# Fitting a minibinder to ComFB, swap by swap

The binder covers a mostly helical surface of competence protein ComFB, from Bacillaceae. This surface runs from an exposed tyrosine near a lysine and a histidine, along a strip of alanine, methionine and valine, to a patch where a glutamate and another histidine lie near leucine.

Target sequence: MTVKNAMEDIVKAMIIEHKDNLKLTCTCDRCLADLLALSLNHLPPMYVVDDKHKPYVAAKYMVNTQEHANILTTITRAGAKIAANPHCQNDKNQ

Starting binder, 86 residues: MNNFDVENFSPHQKRVYQQIMNDPAFIRKYQRLERKYERLSAIYEAGEDSDEDVKQAEEVLETLERMLKPYSNPEFEAVLAALAAN

The predicted pose of the binder on its target:
Amino acid sequence: MTVKNAMEDIVKAMIIEHKDNLKLTCTCDRCLADLLALSLNHLPPMYVVDDKHKPYVAAKYMVNTQEHANILTTITRAGAKIAANPHCQNDKNQ
Amino acid sequence: MNNFDVENFSPHQKRVYQQIMNDPAFIRKYQRLERKYERLSAIYEAGEDSDEDVKQAEEVLETLERMLKPYSNPEFEAVLAALAAN
């Protein structure tokens, strides 16, 4: 039996939508995944049992703009941390 | 604390905020979608949602995405947060 955190798709979509505005030094798949993981670890999860229920969660954040803005703030803070120390391995130090 | 205070908006953000505030049709549609979402959310939280309710929730989400797409950048998100705070 499984549950799914609906915030994963929401945060991923917001990262992709805003990535050019997040002032990231690297936008490779590894850095975006690090950003996603760091962001999710600072947000409350919203579990659903079935993928068909994800629109209820996504619509919540579209109507509750304060909560939507809190997600974006969390992503922005995480992005600043990733930009200062990208984990795509020492490529920046070669 | 509300980080989306209109007094702290850039000139561009203030212009977008004013455009939305002066569009009562946009505001009424947004408020109707908010009320519809609240009803659908209550049904879902009670464990009573039907396949039709799921479809309506998808339609609410898609409609909101279309309405907000022209403003889908950090400037609009701050403006939208200020609208929710009144």

Every structure here is a computer model, and every verdict on binding is predicted from such models rather than measured.

The binder meets the target mainly through its second, third and fourth helices. Each mutant is made from and compared with the baseline, the best design so far, which at first is the starting binder.

## 1. Glu34 to Trp and Tyr44 to Gly

What happens when helix 2 gains bulk at one position and loses a side chain at another? The mutant is expected to be a much weaker binder. In the baseline, binder Glu34 rests against target Val63, and binder Tyr44 against target His53 and Tyr56. Glycine gives up that aromatic packing and tryptophan may crowd its site, but the mutant cannot be placed reliably on the target, so either swap could be responsible.

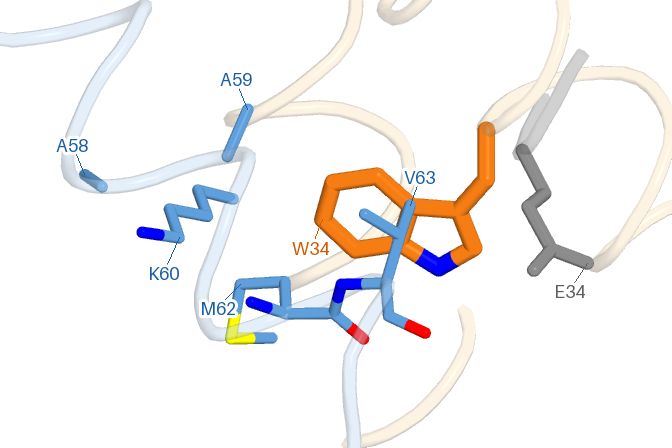
Glu34 to Trp is overlaid on the baseline pose, with the old side chain gray, the new one orange, and target residues including Met62 and Val63 blue. Each close-up shows one of several predicted models, with close polar atoms joined by dashes; the text counts only contacts that most of the models share.

## 2. Val60 to Trp and Leu80 to Tyr

How do aromatic rings fare at these sites in helices 3 and 4? The mutant is predicted to bind far more weakly, with no dependable bound structure. Binder Val60 has no lasting target contact, while binder Leu80 touches target Thr65 and hydrogen-bonds to it through the backbone. Either ring may be too large for its space.

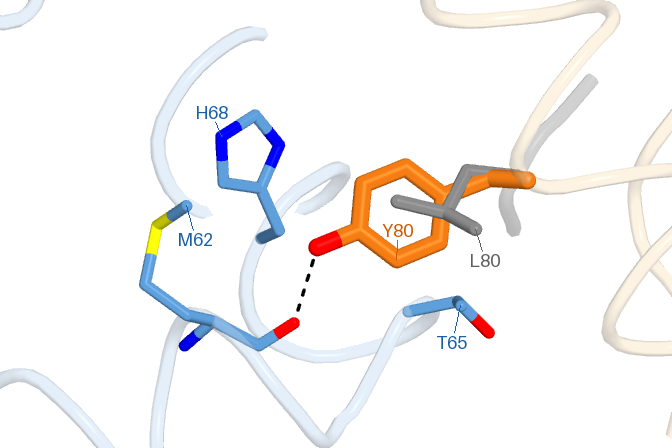
Leu80 to Tyr is shown with target Met62, Thr65 and His68.

## 3. Asn73 to Ile

What does a nonpolar side chain do near the start of helix 4? Predicted binding is about the same, so the baseline stays. Asparagine only grazes target His18, whereas isoleucine packs against target His18 and Leu22. Binder Phe76 also gains contact with target His68 and Leu72, but binder Glu77 loses its hydrogen bond to that His68. The gains and the loss may cancel.

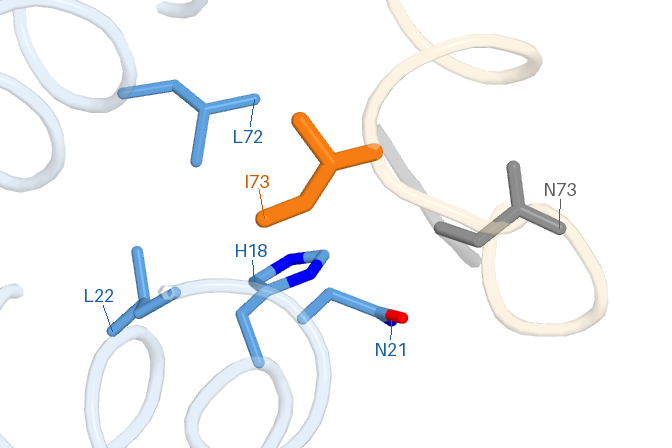
Asn73 to Ile appears among target His18, Asn21, Leu22 and Leu72.

## 4. Tyr44 to Met and Val60 to Tyr

What if helix 2 gives up a tyrosine and helix 3 acquires one? A much weaker binder is expected, and its position on the target is uncertain. Flexible methionine may poorly replace a flat ring against target His53 and Tyr56, although bulk at binder position 60 is also a suspect, as in mutant 2.

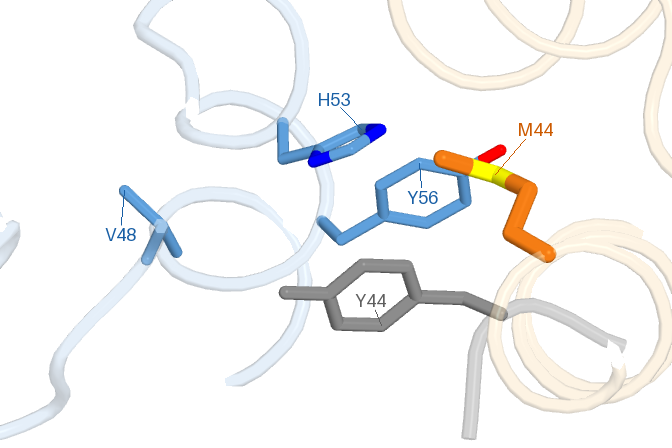
Tyr44 to Met is overlaid on the baseline pose beside target Val48, His53 and Tyr56.

## 5. Tyr44 to Ile and Leu61 to Val

How do helices 2 and 3 respond to side chains that branch close to the backbone? This mutant is predicted to bind much more weakly. The swaps remove the ring beside target Tyr56 and shorten binder Leu61, which lies on target Pro55, Ala58 and Ala59. Lost packing or less stable helices could explain this, but there is no trustworthy model of the new contacts.

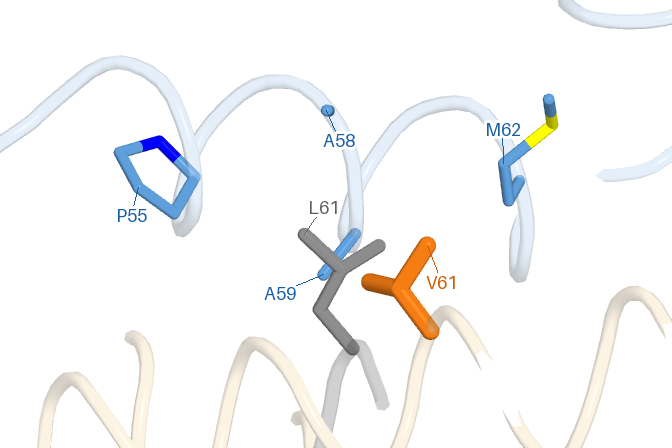
Leu61 to Val faces target Pro55, Ala58, Ala59 and Met62.

## 6. Val54 to Ile and Asn73 to Leu

What comes of adding nonpolar surface to helices 3 and 4? The mutant is expected to bind about as well as the baseline and is not kept. Binder Ile54 retains valine's contacts with target Lys52 and Tyr56 and adds His53. Binder Leu73 reaches target His18, Asn21 and Leu72, and binder Phe76 and Leu80 gain packing too. As in mutant 3, binder Glu77 loses its hydrogen bond to target His68, perhaps offsetting the extra contact.

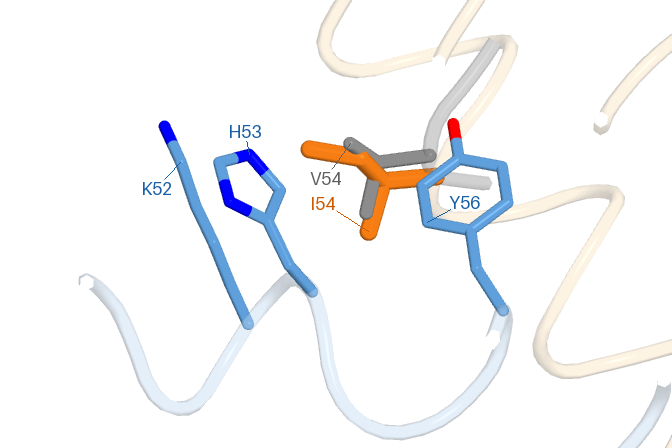
Val54 to Ile is drawn with target Lys52, His53 and Tyr56.

## 7. Asp51 to Tyr and Pro74 to Thr

What follows from replacing a charge in helix 3 and a proline in helix 4? Binding is predicted to be far weaker, and no convincing complex emerges. Binder Asp51 forms a salt bridge with target Lys52 that neutral tyrosine cannot reproduce. Binder Pro74 sits against target His18 and Asn21 and may also shape the start of its helix. Either loss could matter.

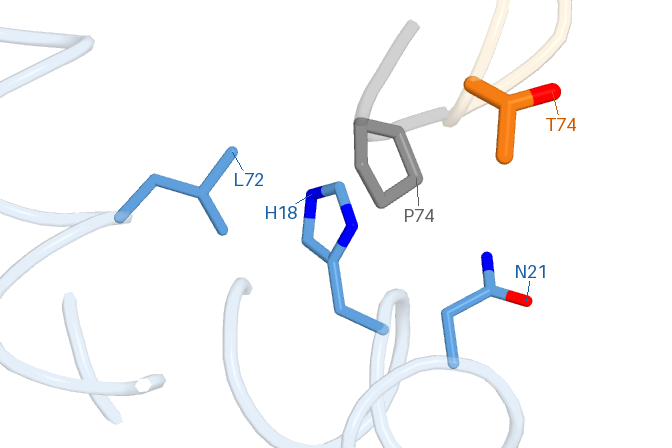
Pro74 to Thr is shown near target His18, Asn21 and Leu72.

## 8. Asp53 to Phe and Val54 to Asp

Suppose neighbors in helix 3 trade character, one turning nonpolar and the other acidic: how does binding change? The result is expected to be a far weaker binder. Binder Asp53 only brushes target Tyr56, but binder Val54 packs against that ring and target Lys52. Burying a charge there could be costly, though the paired swaps and an uncertain bound structure leave the cause open.

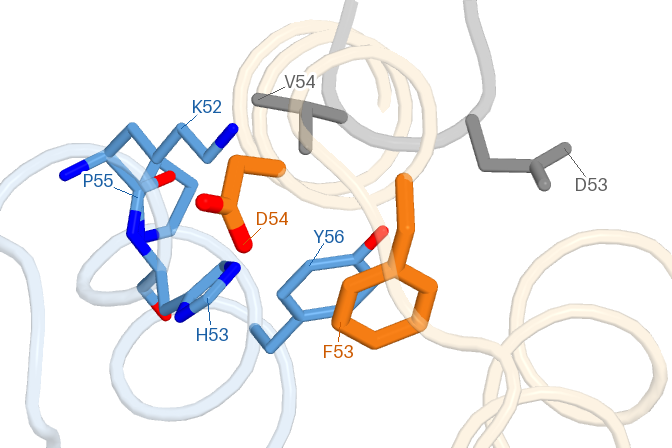
Asp53 to Phe and Val54 to Asp are overlaid on the baseline pose with target Lys52, His53, Pro55 and Tyr56.

## 9. Val60 to Arg and Pro74 to Leu

What do a long cation in helix 3 and a leucine in helix 4 do together? The mutant is predicted to bind much more weakly and finds no reliable placement. Leucine replaces the rigid ring beside target His18 and Asn21, while arginine enlarges a residue with no regular target partner. Both positions figure in earlier unfavorable pairs, so neither can be singled out.

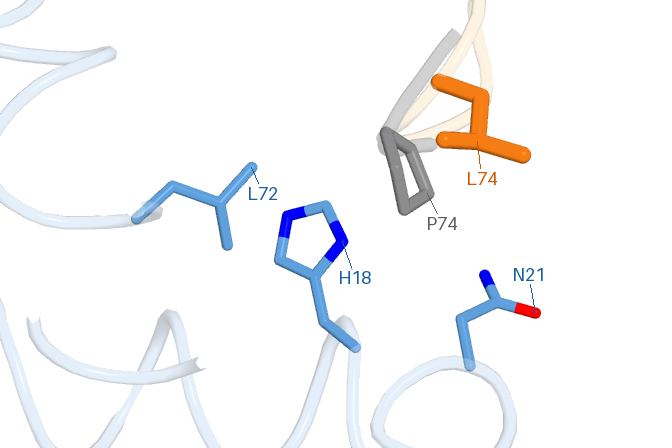
Pro74 to Leu is overlaid on the baseline pose near target His18, Asn21 and Leu72.

## 10. Leu40 to Ser

How does a small polar residue fare here in helix 2? A weaker binder is expected, without a dependable pose. Binder Leu40 hardly reaches target Tyr56, so direct contacts explain little. The leucine may instead support the binder's own helices.

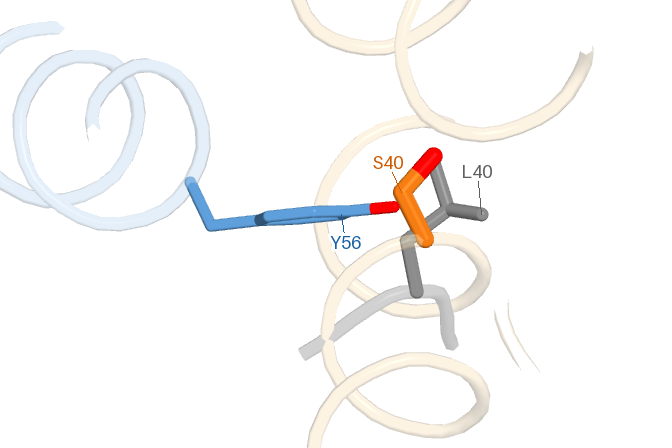
Leu40 to Ser appears beside target Tyr56.

## 11. Asn73 to Ile and Phe76 to Lys

What if the isoleucine of mutant 3 is joined by a lysine one turn along helix 4? This mutant is predicted to bind far more tightly, and both swaps enter the baseline.

Binder Phe76 has no consistent target contact, but Lys76 forms a salt bridge with target Glu17, hydrogen-bonds to target His18, and packs against that histidine and target Leu72. Binder Ile73 meets target His18, Leu22 and Leu72. Binder Phe4, Glu65 and Leu80 gain contacts as well, though binder Glu77 again loses its hydrogen bond.

Since isoleucine alone changes little, adding lysine makes the difference in this background. Its charged tip and hydrocarbon stem plausibly suit a patch that is partly acidic and partly nonpolar.

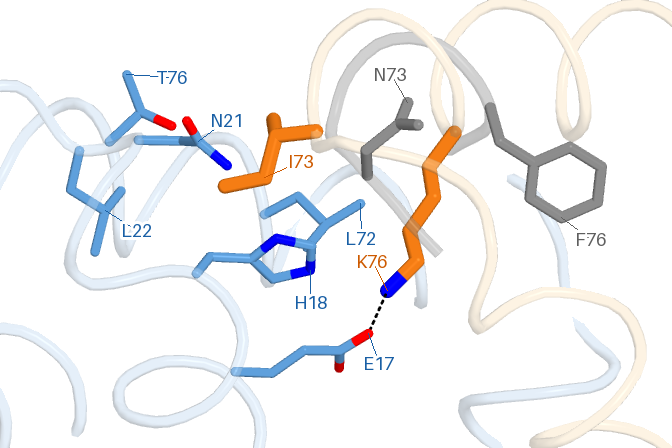
Asn73 to Ile and Phe76 to Lys are shown with target residues including Glu17, His18, Leu22 and Leu72.

## 12. Leu61 to Ala

What is the effect of trimming this side chain in the middle of helix 3? The mutant is expected to be a stronger binder and becomes the baseline. Leucine touches target Pro55, Ala58, Ala59 and Met62, while alanine keeps only the alanines. In exchange, binder Val54 and Ala57 reach target Pro55, and binder Val60 reaches target Ala59. Some contacts elsewhere go, including the hydrogen bond from binder Tyr37 to the backbone of target Tyr56.

Alanine may let the helices settle closer. The valine in mutant 5 is bulkier, less suited to a helix and paired with another swap, so that result does not contradict this reading.

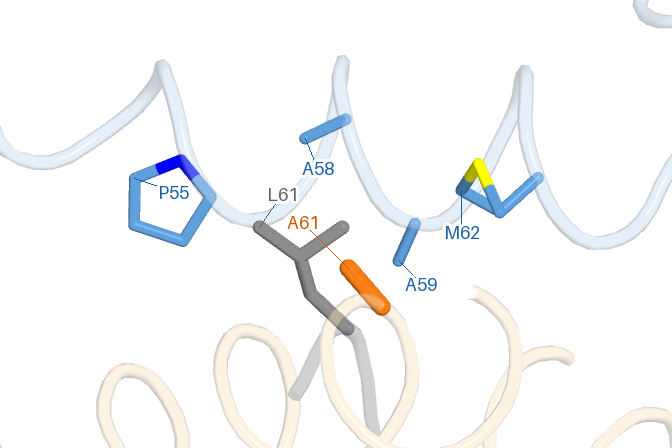
Leu61 to Ala faces target Pro55, Ala58, Ala59 and Met62.

## 13. Tyr30 to Phe and Glu58 to Lys

What happens when helix 2 loses a hydroxyl and a charge in helix 3 is reversed? Predicted binding is essentially unchanged, and neither swap is kept. Binder position 30 trades a hydrogen bond to the backbone of target Val63 for packing against target Val63 and Thr65. Binder Lys58 touches target Pro55 as glutamate does, suggesting that charge matters little there, while binder Val54 loses touch with that proline.

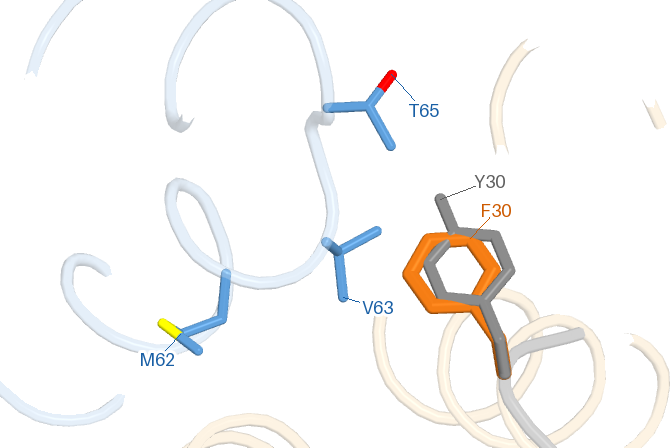
Tyr30 to Phe is drawn with target Met62, Val63 and Thr65.

## 14. Tyr30 to Phe

And what does the phenylalanine do alone? It is expected to leave binding about level, so the baseline keeps tyrosine. The ring rests on target Val63 without the hydrogen bond, which suggests that packing can stand in for the hydroxyl.

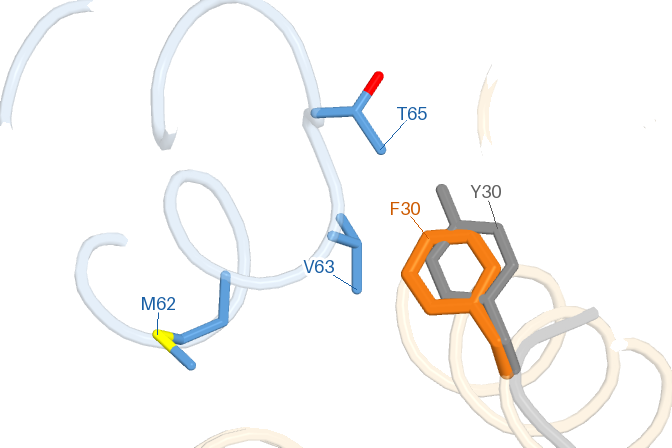
Tyr30 to Phe appears beside target Met62, Val63 and Thr65.

## 15. Ile73 to Ala

How does trimming to alanine play out in helix 4? The mutant is predicted to bind far more weakly. In the current baseline, binder Ile73 touches target His18, Leu22, Leu72 and Ile75, whereas alanine reaches only His18. A methyl group seems too short for this nonpolar hollow. Although isoleucine makes little difference in mutant 3, it matters greatly in a design that carries Lys76 and Ala61.

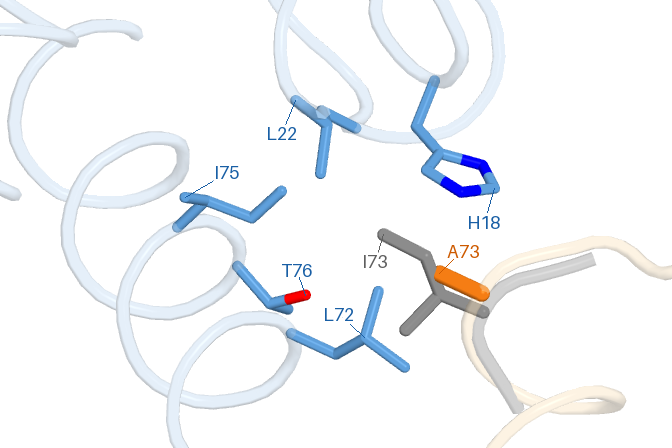
Ile73 to Ala is shown with target His18, Leu22, Leu72, Ile75 and Thr76.

## 16. Glu34 to Lys and Ile73 to Asn

What if a charge in helix 2 flips and helix 4 regains its asparagine? A much weaker binder is expected. Binder Lys34 still touches target Val63. Binder Asn73 packs against and hydrogen-bonds to target His18, but misses target Leu22, Leu72 and Ile75. The likeness to mutant 15 points to lost nonpolar packing, though the charge reversal may contribute.

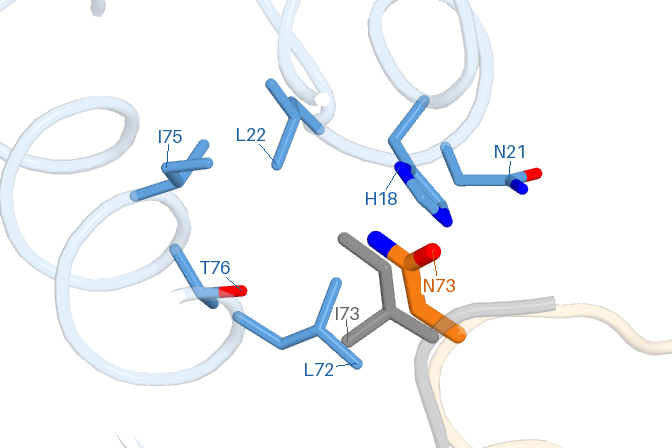
Ile73 to Asn is drawn among target residues including His18, Leu22, Leu72 and Ile75.

## 17. Asn2 to Leu and Glu65 to Met

How do nonpolar swaps in the opening loop and helix 3 fare? The mutant is predicted to bind about as tightly as the baseline, which stays. Binder Asn2 skims target Gln66, and leucine finds no lasting partner. Methionine removes a negative charge near target Glu17 but only grazes target Met62. Binder Ala84 picks up target Thr65, yet neither new side chain appears to bury much surface.

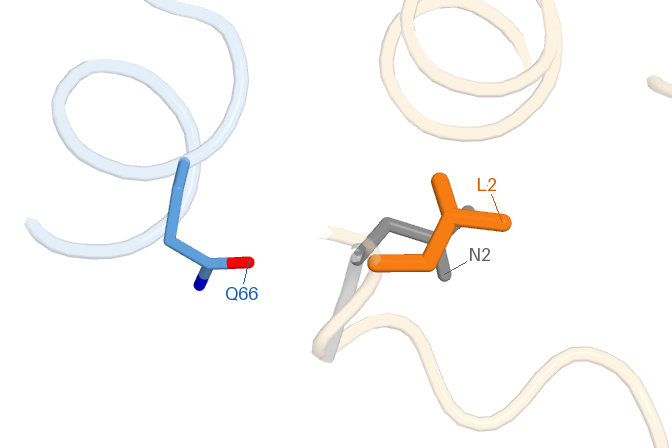
Asn2 to Leu appears with target Gln66.

## 18. Leu64 to Val and Glu77 to Leu

What results from shortening a leucine in helix 3 and introducing one in helix 4? The mutant is expected to be a stronger binder, and both swaps are kept. Binder Glu77 has no stable target contact in this baseline, whereas Leu77 lies against target Ala69, Leu72 and Thr73. Binder Val64 keeps target Met62 but lets go of Val63. Binder Tyr30 and Ala84 gain contact with target Thr65, and binder Glu65 with target Met62. Covering a largely nonpolar patch with leucine is a plausible source of the gain, but neither swap is tested alone.

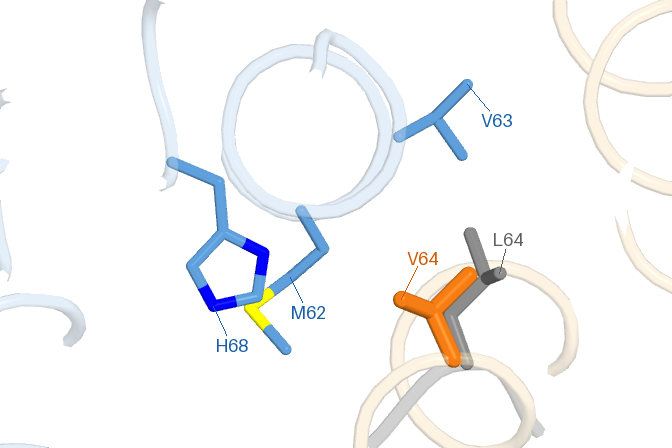
Leu64 to Val is shown with target Met62, Val63 and His68.

## What ComFB wants from a binder

Mutant 18 is the best design overall and is predicted to bind far more tightly than the start. It carries Leu61 to Ala, Leu64 to Val, Asn73 to Ile, Phe76 to Lys and Glu77 to Leu.

Final sequence: MNNFDVENFSPHQKRVYQQIMNDPAFIRKYQRLERKYERLSAIYEAGEDSDEDVKQAEEVAETVERMLKPYSIPEKLAVLAALAAN

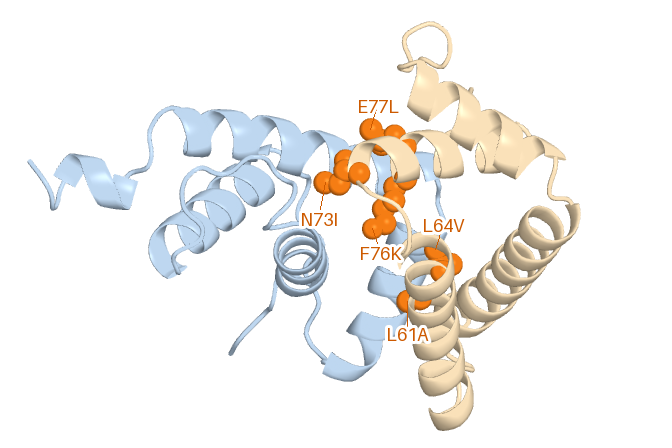
The whole final complex shows the target in pale blue and the binder in pale orange, with side chains that differ from the start as orange spheres.

On binder helix 4, the predictions favor isoleucine at 73, reaching toward target Leu72 and Ile75, together with lysine at 76 for target Glu17 and His18. Leucine at binder position 77 is favored as a pair with valine at 64. On helix 3, they prefer a small alanine at 61, opposite target Ala58 and Ala59. Binder position 30 accepts either tyrosine or phenylalanine.

Around target Lys52, His53 and Tyr56, the favored designs retain the binder's aromatic Tyr44, acidic Asp49 and Asp51, and a nonpolar residue at 54. They also keep binder Pro74 and Leu80. Support for these is less direct, since Asp49 is never varied and the others change only in pairs.

The same caution applies to avoiding large side chains at binder position 60. The clearest predicted penalties, each shown by a single swap, come from putting serine at binder position 40 and from cutting position 73 back to alanine.